Designing a nanobody against an Aquimarina sensory transduction regulator

A tyrosine in a loop, flanked by strands rich in lysine, marks this site on a sensory transduction regulator from Aquimarina. The binder is a nanobody of 115 residues. All structures and binding outcomes here are computed predictions, not measurements.

Target sequence: MKTIILMLCMAFTMPMINAQTSSNSKVTVNYSSDDTGGKGYKVNISISNTDDTYTLKASFPSHKTDEVKKFLNNHLEAKMSKVYGSYAWNYNSKGEEGYKVKLRKGKLSVYLDKEALSIDLLEDLIDAFSDLRDLIKDK

Starting nanobody: QLQLVESGGGLVQAGGSMRLSCAASRNIINFIVGWHRQAPGKQRELVAKIEGGSTDYADSVKGRFTISRDNTKNTVYLQMNSLKVEDTAVYYCAAVDDEDMDFYWGQGTQVTVSS

Predicted structure:
């Protein structure tokens, strides 16, 4: 039925005011979306979202891979590269890695450097990856 | 981290043979590894790869080139026979880790085939 395993791992160091606390926030979310009624469609998604970085790792049924590739090509400005059936989108800003997205059959890896990306681009990408998560979860 | 170092390139006459080596800095048994080449003014192209026990070759080199791997030495080889002038290129060793999906490239070695 619903098998959403939400593992909320918060390394929350809000500046409690005094000089000692950091404003870093970390939210790690794990989804395991399967229909245990014997359908055999399984998705695992892990997200780590801090003040400095956003990462997303997903595993999903391999038949969704082409849909995910099309989505990424439509939403990422970086040029796709391919080596041995693995795909990568690397965006550099001012000589630094802005984002790095990697896809292969049934596996996705996303890294965003929040300090290297403009606010508008960062917001657009996080929204896009939220939509991508829904696409991956949809049979 | 993985470092790849190519060796064995150089000048060879058409019809000759040459063996390239790619030494990896650590165990690569679970990597997809192989060779690419880029001739002047052309796009980089796959030459040969090994994934597990399977090998694949570009049509232009089938029957002439043989890729092999010695896992005890963390080394990949490309045996190139019956070389043609069209084989002149910079040859790159490349690997992809199955787990983290990172791409690793060597610096390349020049192969020049003279007529």
């Amino acid at each position: 039925m619903k098998t959403i395993i939400l593992m909320l791992c918060m390394a929350f160091t809000m500046p409690m005011i005094n000089a000692q606390t950091s404003s870093n926030s970390k939210v790690t979310v794990n989804y395991s979306s399967d229909d245990t009624g014997g359908k055999g469609y399984k998705v695992n998604i892990s997200i780590s979202n801090t003040d400095d970085t956003y990462t997303l790792k997903a595993s999903f049924p391999s038949h969704k891979t082409d849909e995910v590739k099309k989505f990424l090509n439509n939403h990422l400005e970086a040029k796709m590269s391919k080596v041995y059936g693995s795909y990568a989108w690397n965006y550099n800003s001012k000589g630094e890695e802005g984002y790095k997205v990697k896809l292969r059959k049934g596996k996705l890896s996303v890294y965003l450097d929040k300090e290297a990306l403009s606010i508008d681009l960062l917001e657009d990408l996080i929204d896009a990856f939220s939509d991508l998560r829904d696409l991956i979860k949809d049979k | 981290q993985l470092q790849l170092v190519e060796s064995g390139g150089g000048l060879v006459q058409a019809g000759g043979s040459m063996r390239l080596s790619c030494a990896a800095s650590r165990n690569i048994i679970n990597f997809i590894v192989g060779w690419h080449r880029q001739a002047p003014g052309k796009q980089r192209e796959l030459v040969a790869k090994i994934e597990g026990g399977s090998t694949d070759y570009a049509d232009s080199v089938k029957g002439r080139f043989t890729i092999s791997r010695d896992n005890t030495k963390n080394t990949v080889y490309l045996q190139m026979n019956s070389l043609k002038v069209e084989d002149t290129a910079v040859y790159y060793c490349a690997a992809v880790d199955d787990e983290d999906m990172d791409f690793y490239w060597g610096q390349g070695t020049q192969v020049t085939v003279s007529s």

Numbering runs sequentially along each chain, not by an antibody scheme. At the start, the binder surrounds target Tyr84 with Ile32, Gly34, His36, Leu46, Lys49, Ala94 and Val96, while its CDR3 loop extends across the neighbouring strands. Each design is made from, and compared with, the best so far, called the working design.

Problem 1. Binder Phe103, in CDR3, rests on target Val83, Ser86, Tyr87 and Ala88. Indicate whether F103Y raises, lowers or preserves binding.

Solution. It lowers predicted binding and is dropped. The variant cannot be placed reliably on the target, so its contacts are unknown. Tyrosine adds only a hydroxyl, which may lack room or a hydrogen-bond partner here.

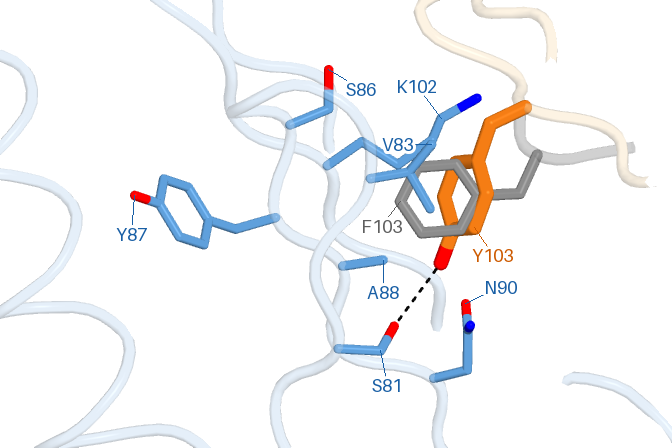
F103Y beside target Val83, Ser86, Tyr87 and Ala88, with the old side chain gray, the new one orange and target residues blue. Here and below, any dashes link polar atoms that lie close in one sampled model; the text follows the consensus of the predictions, so the two can differ.

Problem 2. Binder Ile29, in CDR1, has no steady target contact, and Asp98, in CDR3, forms a salt bridge with target Arg104. Is the interaction likely to be reinforced by I29V/D98E?

Solution. Yes, it is predicted to be reinforced, and this becomes the working design. Glu98 keeps the bridge. Binder Glu51 and Asp102 gain bridges to target Arg104 and Lys100 respectively, and binder Met101 reaches target Leu103. The longer acid may let CDR3 settle better, though neither substitution is tested alone.

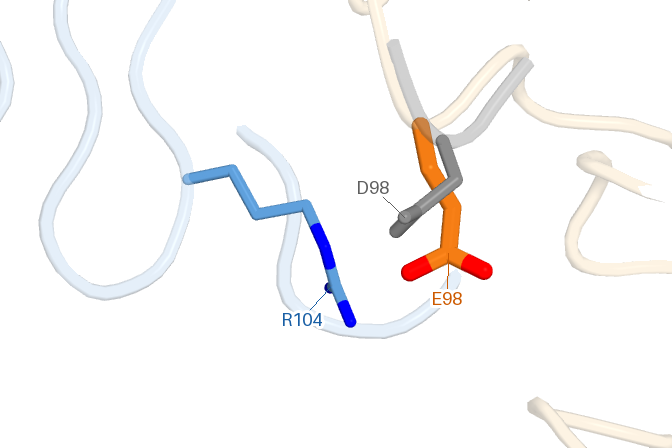
D98E beside target Arg104.

Problem 3. Binder Ile32, in CDR1, lies against target Tyr84. Characterise the binding outcome of I32Q.

Solution. Predicted binding is severely impaired, so Ile32 stays. No dependable complex emerges. A polar amide is probably a poor replacement for branched hydrocarbon against the aromatic ring.

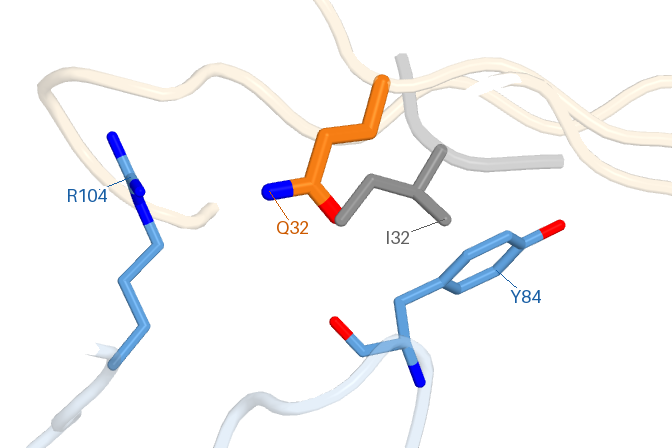
I32Q with target Tyr84 and Arg104.

Problem 4. Binder Val33, in CDR1, grazes target Tyr84, while Met101, in CDR3, lies across target Lys102, Leu103, Arg104, Lys107 and Ser109. Would V33Q/M101Y hurt how the binder sticks?

Solution. Yes, it is predicted to hurt badly, and the pair is discarded. The binding arrangement becomes uncertain. Glutamine might disturb the nanobody's own packing, or a rigid tyrosine might fit poorly where methionine can bend.

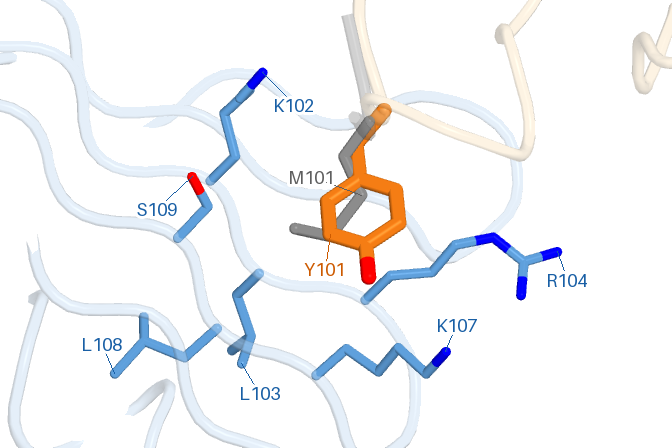
M101Y among target Lys102, Leu103, Arg104, Lys107 and Ser109.

Problem 5. Binder Val33 only brushes target Tyr84, but neighbouring Gly34 makes a backbone hydrogen bond to it. Is V33L/G34D worth pursuing for binding?

Solution. No, it is expected to bind far worse, and no trustworthy placement is found. Glycine plausibly leaves space for the tyrosine that aspartate would fill with a charge, although the larger leucine may also contribute.

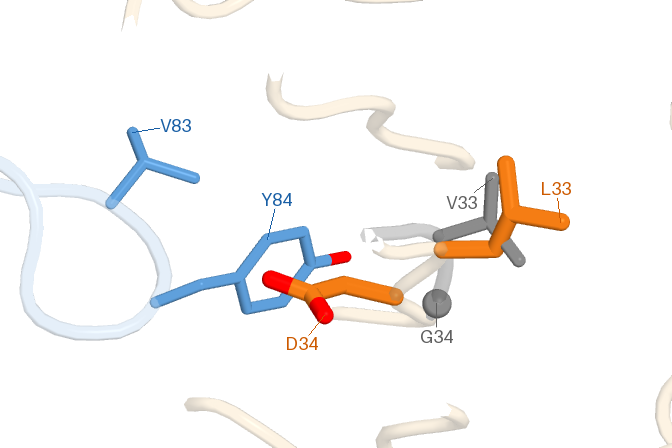
V33L/G34D laid onto the earlier design's pose, near target Val83 and Tyr84.

Problem 6. Binder Gly34 hydrogen-bonds to target Tyr84, and binder Phe103 now covers target Ser81, Lys82, Val83, Ser86, Tyr87 and Ala88. Does G34Q/F103M represent an improvement?

Solution. No, the prediction is a large regression, with a complex too uncertain to read. Crowding the tyrosine and losing the flat phenyl ring are both reasonable explanations.

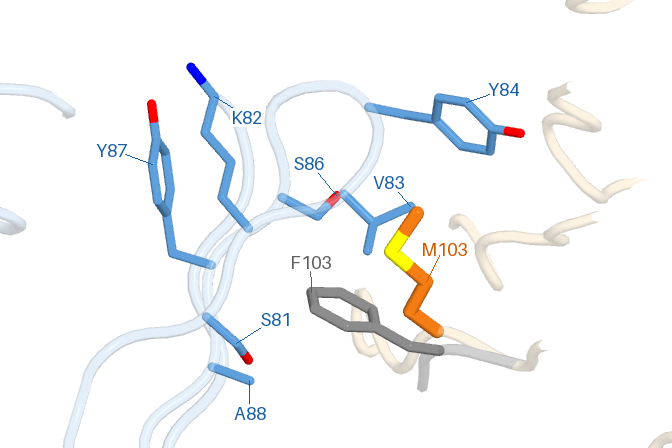
F103M laid onto the earlier design's pose, with target residues including Val83, Tyr84 and Tyr87.

Problem 7. Binder Phe103 spans that same target patch, on both sides of the tyrosine loop. Indicate whether F103L raises, lowers or preserves binding.

Solution. It lowers modelled binding, so Phe103 stays. Leucine touches only target Val83. Binder Val96 loses its contact with that valine, and binder Asp102 its bridge to target Lys100, although binder Glu99 gains one to target Lys107. Hydrophobicity alone seems insufficient without the ring's breadth.

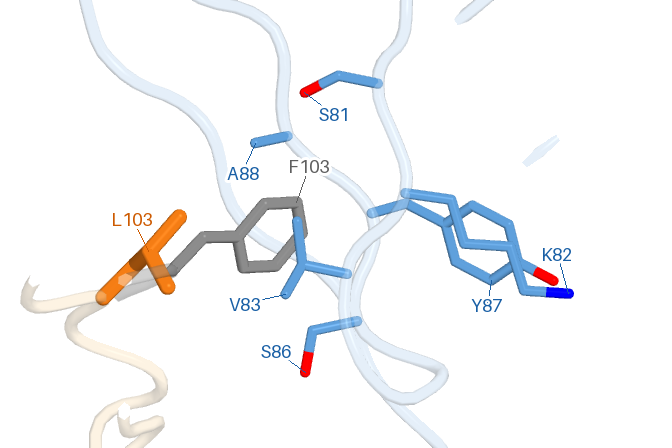
F103L against target Ser81, Lys82, Val83, Ser86, Tyr87 and Ala88.

Problem 8. Binder Val96, in CDR3, sits against target Val83 and Tyr84. Is V96E likely to reinforce the interaction?

Solution. No, it is predicted to undermine it and is set aside. Glu96 still touches target Tyr84, hydrogen-bonds to Ser86 and pairs with Arg104, and other CDR3 contacts appear. However, binder Ala94 loses its packing and backbone bond with target Tyr84, and the backbone bond to target Lys102 passes from binder Asp100 to Met101. The new polar contacts may pull the loop out of a better position.

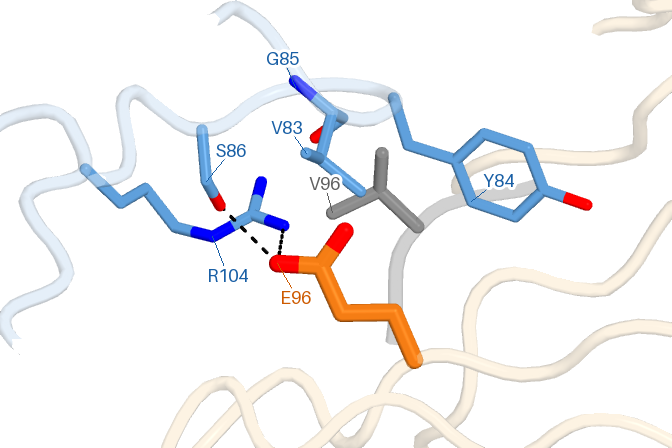
V96E with target Val83, Tyr84, Ser86 and Arg104.

Problem 9. Binder Gly53, in CDR2, makes no consistent target contact, while Val96 touches target Val83 and Tyr84. Characterise the binding outcome of G53T/V96A.

Solution. Predicted binding improves, and both substitutions enter the working design. Ala96 touches only target Tyr84, and Thr53 gains no steady contact. Binder Glu98 now also lies along target Arg104, while binder Glu51 loses its bridge there and Leu46 leaves target Tyr84. A smaller residue at 96 may ease the seating of CDR3, or threonine may stiffen CDR2.

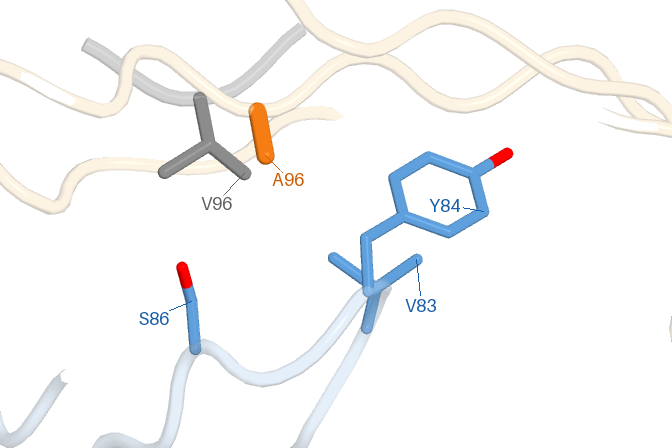
V96A with target Val83, Tyr84 and Ser86.

Problem 10. Binder Ala95, in CDR3, makes only glancing contact with target Tyr84. Would A95M hurt how the binder sticks?

Solution. No, it is actually predicted to help, and it joins the working design. Met95 hardly meets the tyrosine either, so the contacts do not explain the gain.

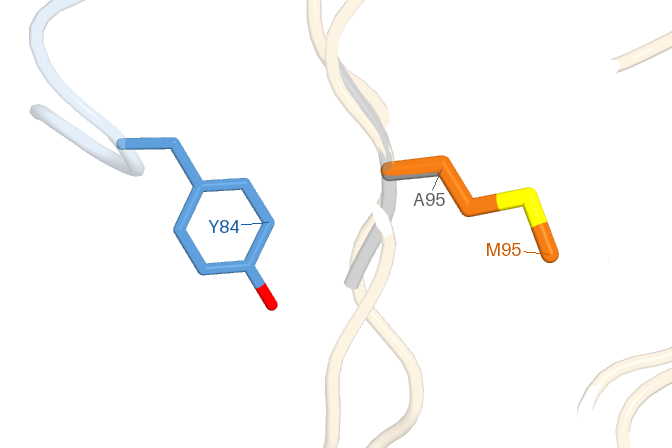
A95M near target Tyr84.

Problem 11. Binder Ala96 touches target Tyr84, and binder Glu98 both lies along and forms a salt bridge with target Arg104. Is A96V/E98L worth pursuing?

Solution. No, its computed binding is worse. Val96 regains target Val83, and binder Leu46 and Glu51 recover their earlier contacts. Leu98 touches the arginine but cannot pair with its charge. The lost acid, the restored valine or both could be responsible.

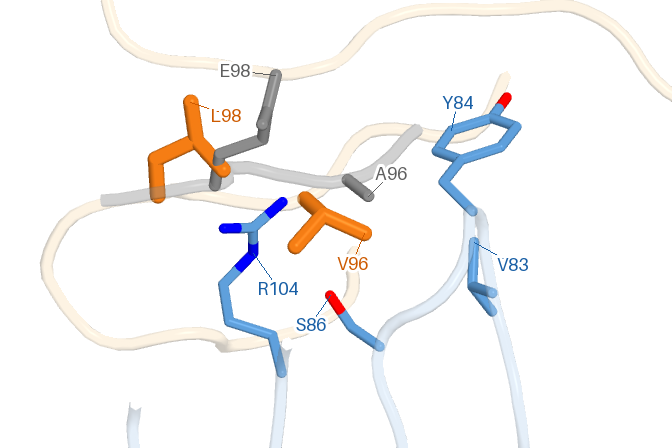
A96V/E98L with target Val83, Tyr84, Ser86 and Arg104.

Problem 12. Binder Met101 stretches over target Lys102, Leu103, Arg104, Lys107 and Ser109. Does M101F represent an improvement?

Solution. No, it is a large predicted regression, so Met101 stays. The ring meets much the same target residues, trading Leu103 for Leu108. Binder Glu98, however, exchanges its packing and salt bridge with target Arg104 for a backbone hydrogen bond. The rigid ring probably disrupts this neighbouring pair.

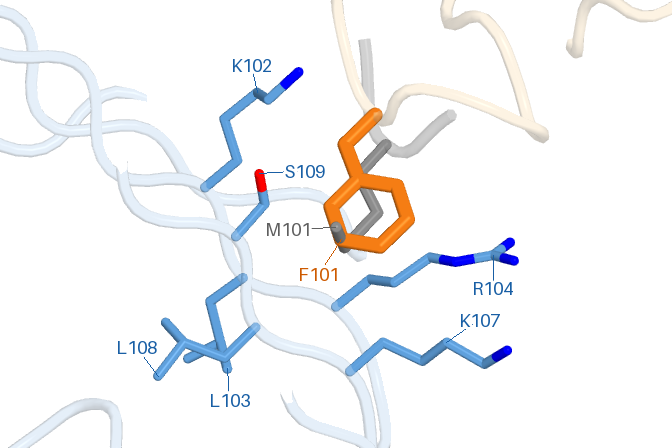
M101F among target Lys102, Leu103, Arg104, Lys107, Leu108 and Ser109.

Problem 13. Binder Asp100, in CDR3, makes a backbone hydrogen bond to target Lys102, and binder Met101 covers the strands around target Arg104. Indicate whether D100K/M101G raises, lowers or preserves binding.

Solution. It lowers predicted binding and is not kept. The new lysine retains the backbone bond, but Gly101 merely skims target Ser86, Lys102 and Arg104. Binder Glu98 swaps its packing on that arginine for a backbone bond, keeping the salt bridge. Lost methionine packing is a likely cost, and a positive charge near this basic surface may be another.

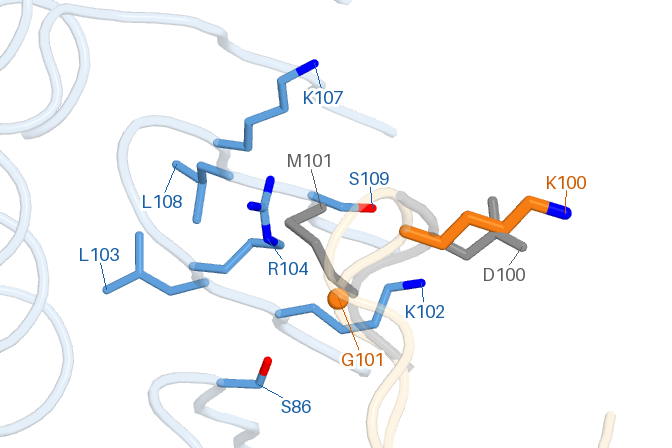
D100K/M101G with target residues including Ser86, Lys102, Arg104 and Lys107.

Problem 14. Binder Gly34 bonds through its backbone to target Tyr84, and binder Asp102, in CDR3, bridges target Lys100 and Lys102. Is the interaction likely to be reinforced by G34F/D102W?

Solution. No, it is predicted to be greatly undermined, and the working design stands. No convincing complex results. Phenylalanine may block the tyrosine's space, and tryptophan cannot form either salt bridge.

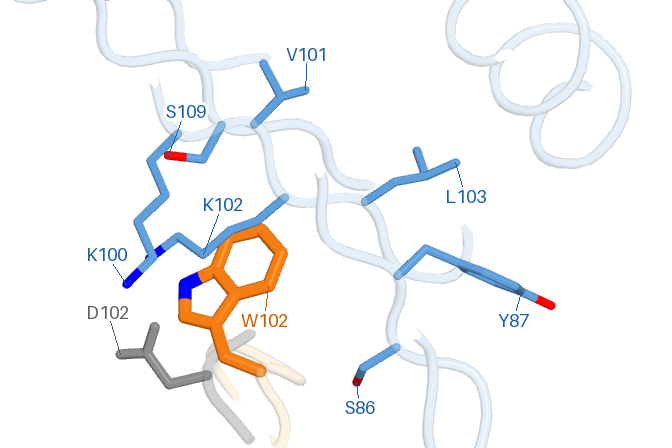
D102W laid onto the earlier design's pose, with target residues including Tyr87, Lys100 and Lys102.

Problem 15. Binder Ala94, in CDR3, holds target Tyr84 by packing and a backbone hydrogen bond, while binder Glu98 pairs with target Arg104. Characterise the binding outcome of A94R/E98M.

Solution. Modelled binding is severely impaired, and both are rejected. The geometry is unresolved, but arginine could crowd the tyrosine, and methionine removes a complementary charge.

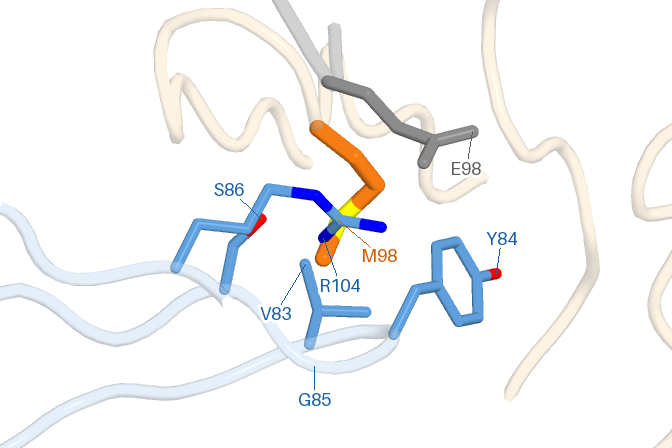
E98M laid onto the earlier design's pose, with target residues including Tyr84, Ser86 and Arg104.

The best design overall is that of Problem 10, carrying I29V/G53T/A95M/V96A/D98E. Its predicted binding is far better than that of the starting nanobody, and its interface is modelled with moderate confidence.

Final nanobody: QLQLVESGGGLVQAGGSMRLSCAASRNIVNFIVGWHRQAPGKQRELVAKIEGTSTDYADSVKGRFTISRDNTKNTVYLQMNSLKVEDTAVYYCAMADEEDMDFYWGQGTQVTVSS

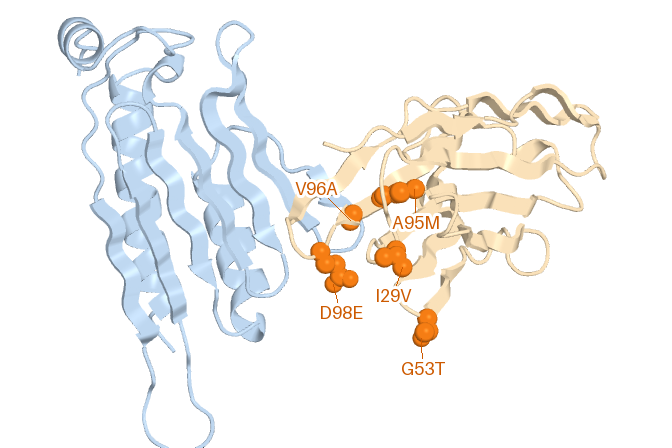
The whole final complex, with the target pale blue, the binder pale orange and side chains that differ from the start as orange spheres.

The predictions favor a close-fitting pocket for target Tyr84, lined by binder Ile32, His36 and Lys49 and by the small Gly34, Ala94 and Ala96. On the strands, they favor a plain phenyl ring at binder position 103 and a flexible methionine at 101. Acids at binder positions 98 and 102 complement target Arg104, Lys100 and Lys102. Methionine is also preferred to alanine at binder position 95, for reasons that remain unclear.

In the binder, they argue against glutamine at 32, glutamate at 96, an aromatic ring at 101, and tyrosine or leucine at 103. Enlarging 34 or 94 and removing the acids also look unfavorable, though that evidence comes only from paired substitutions.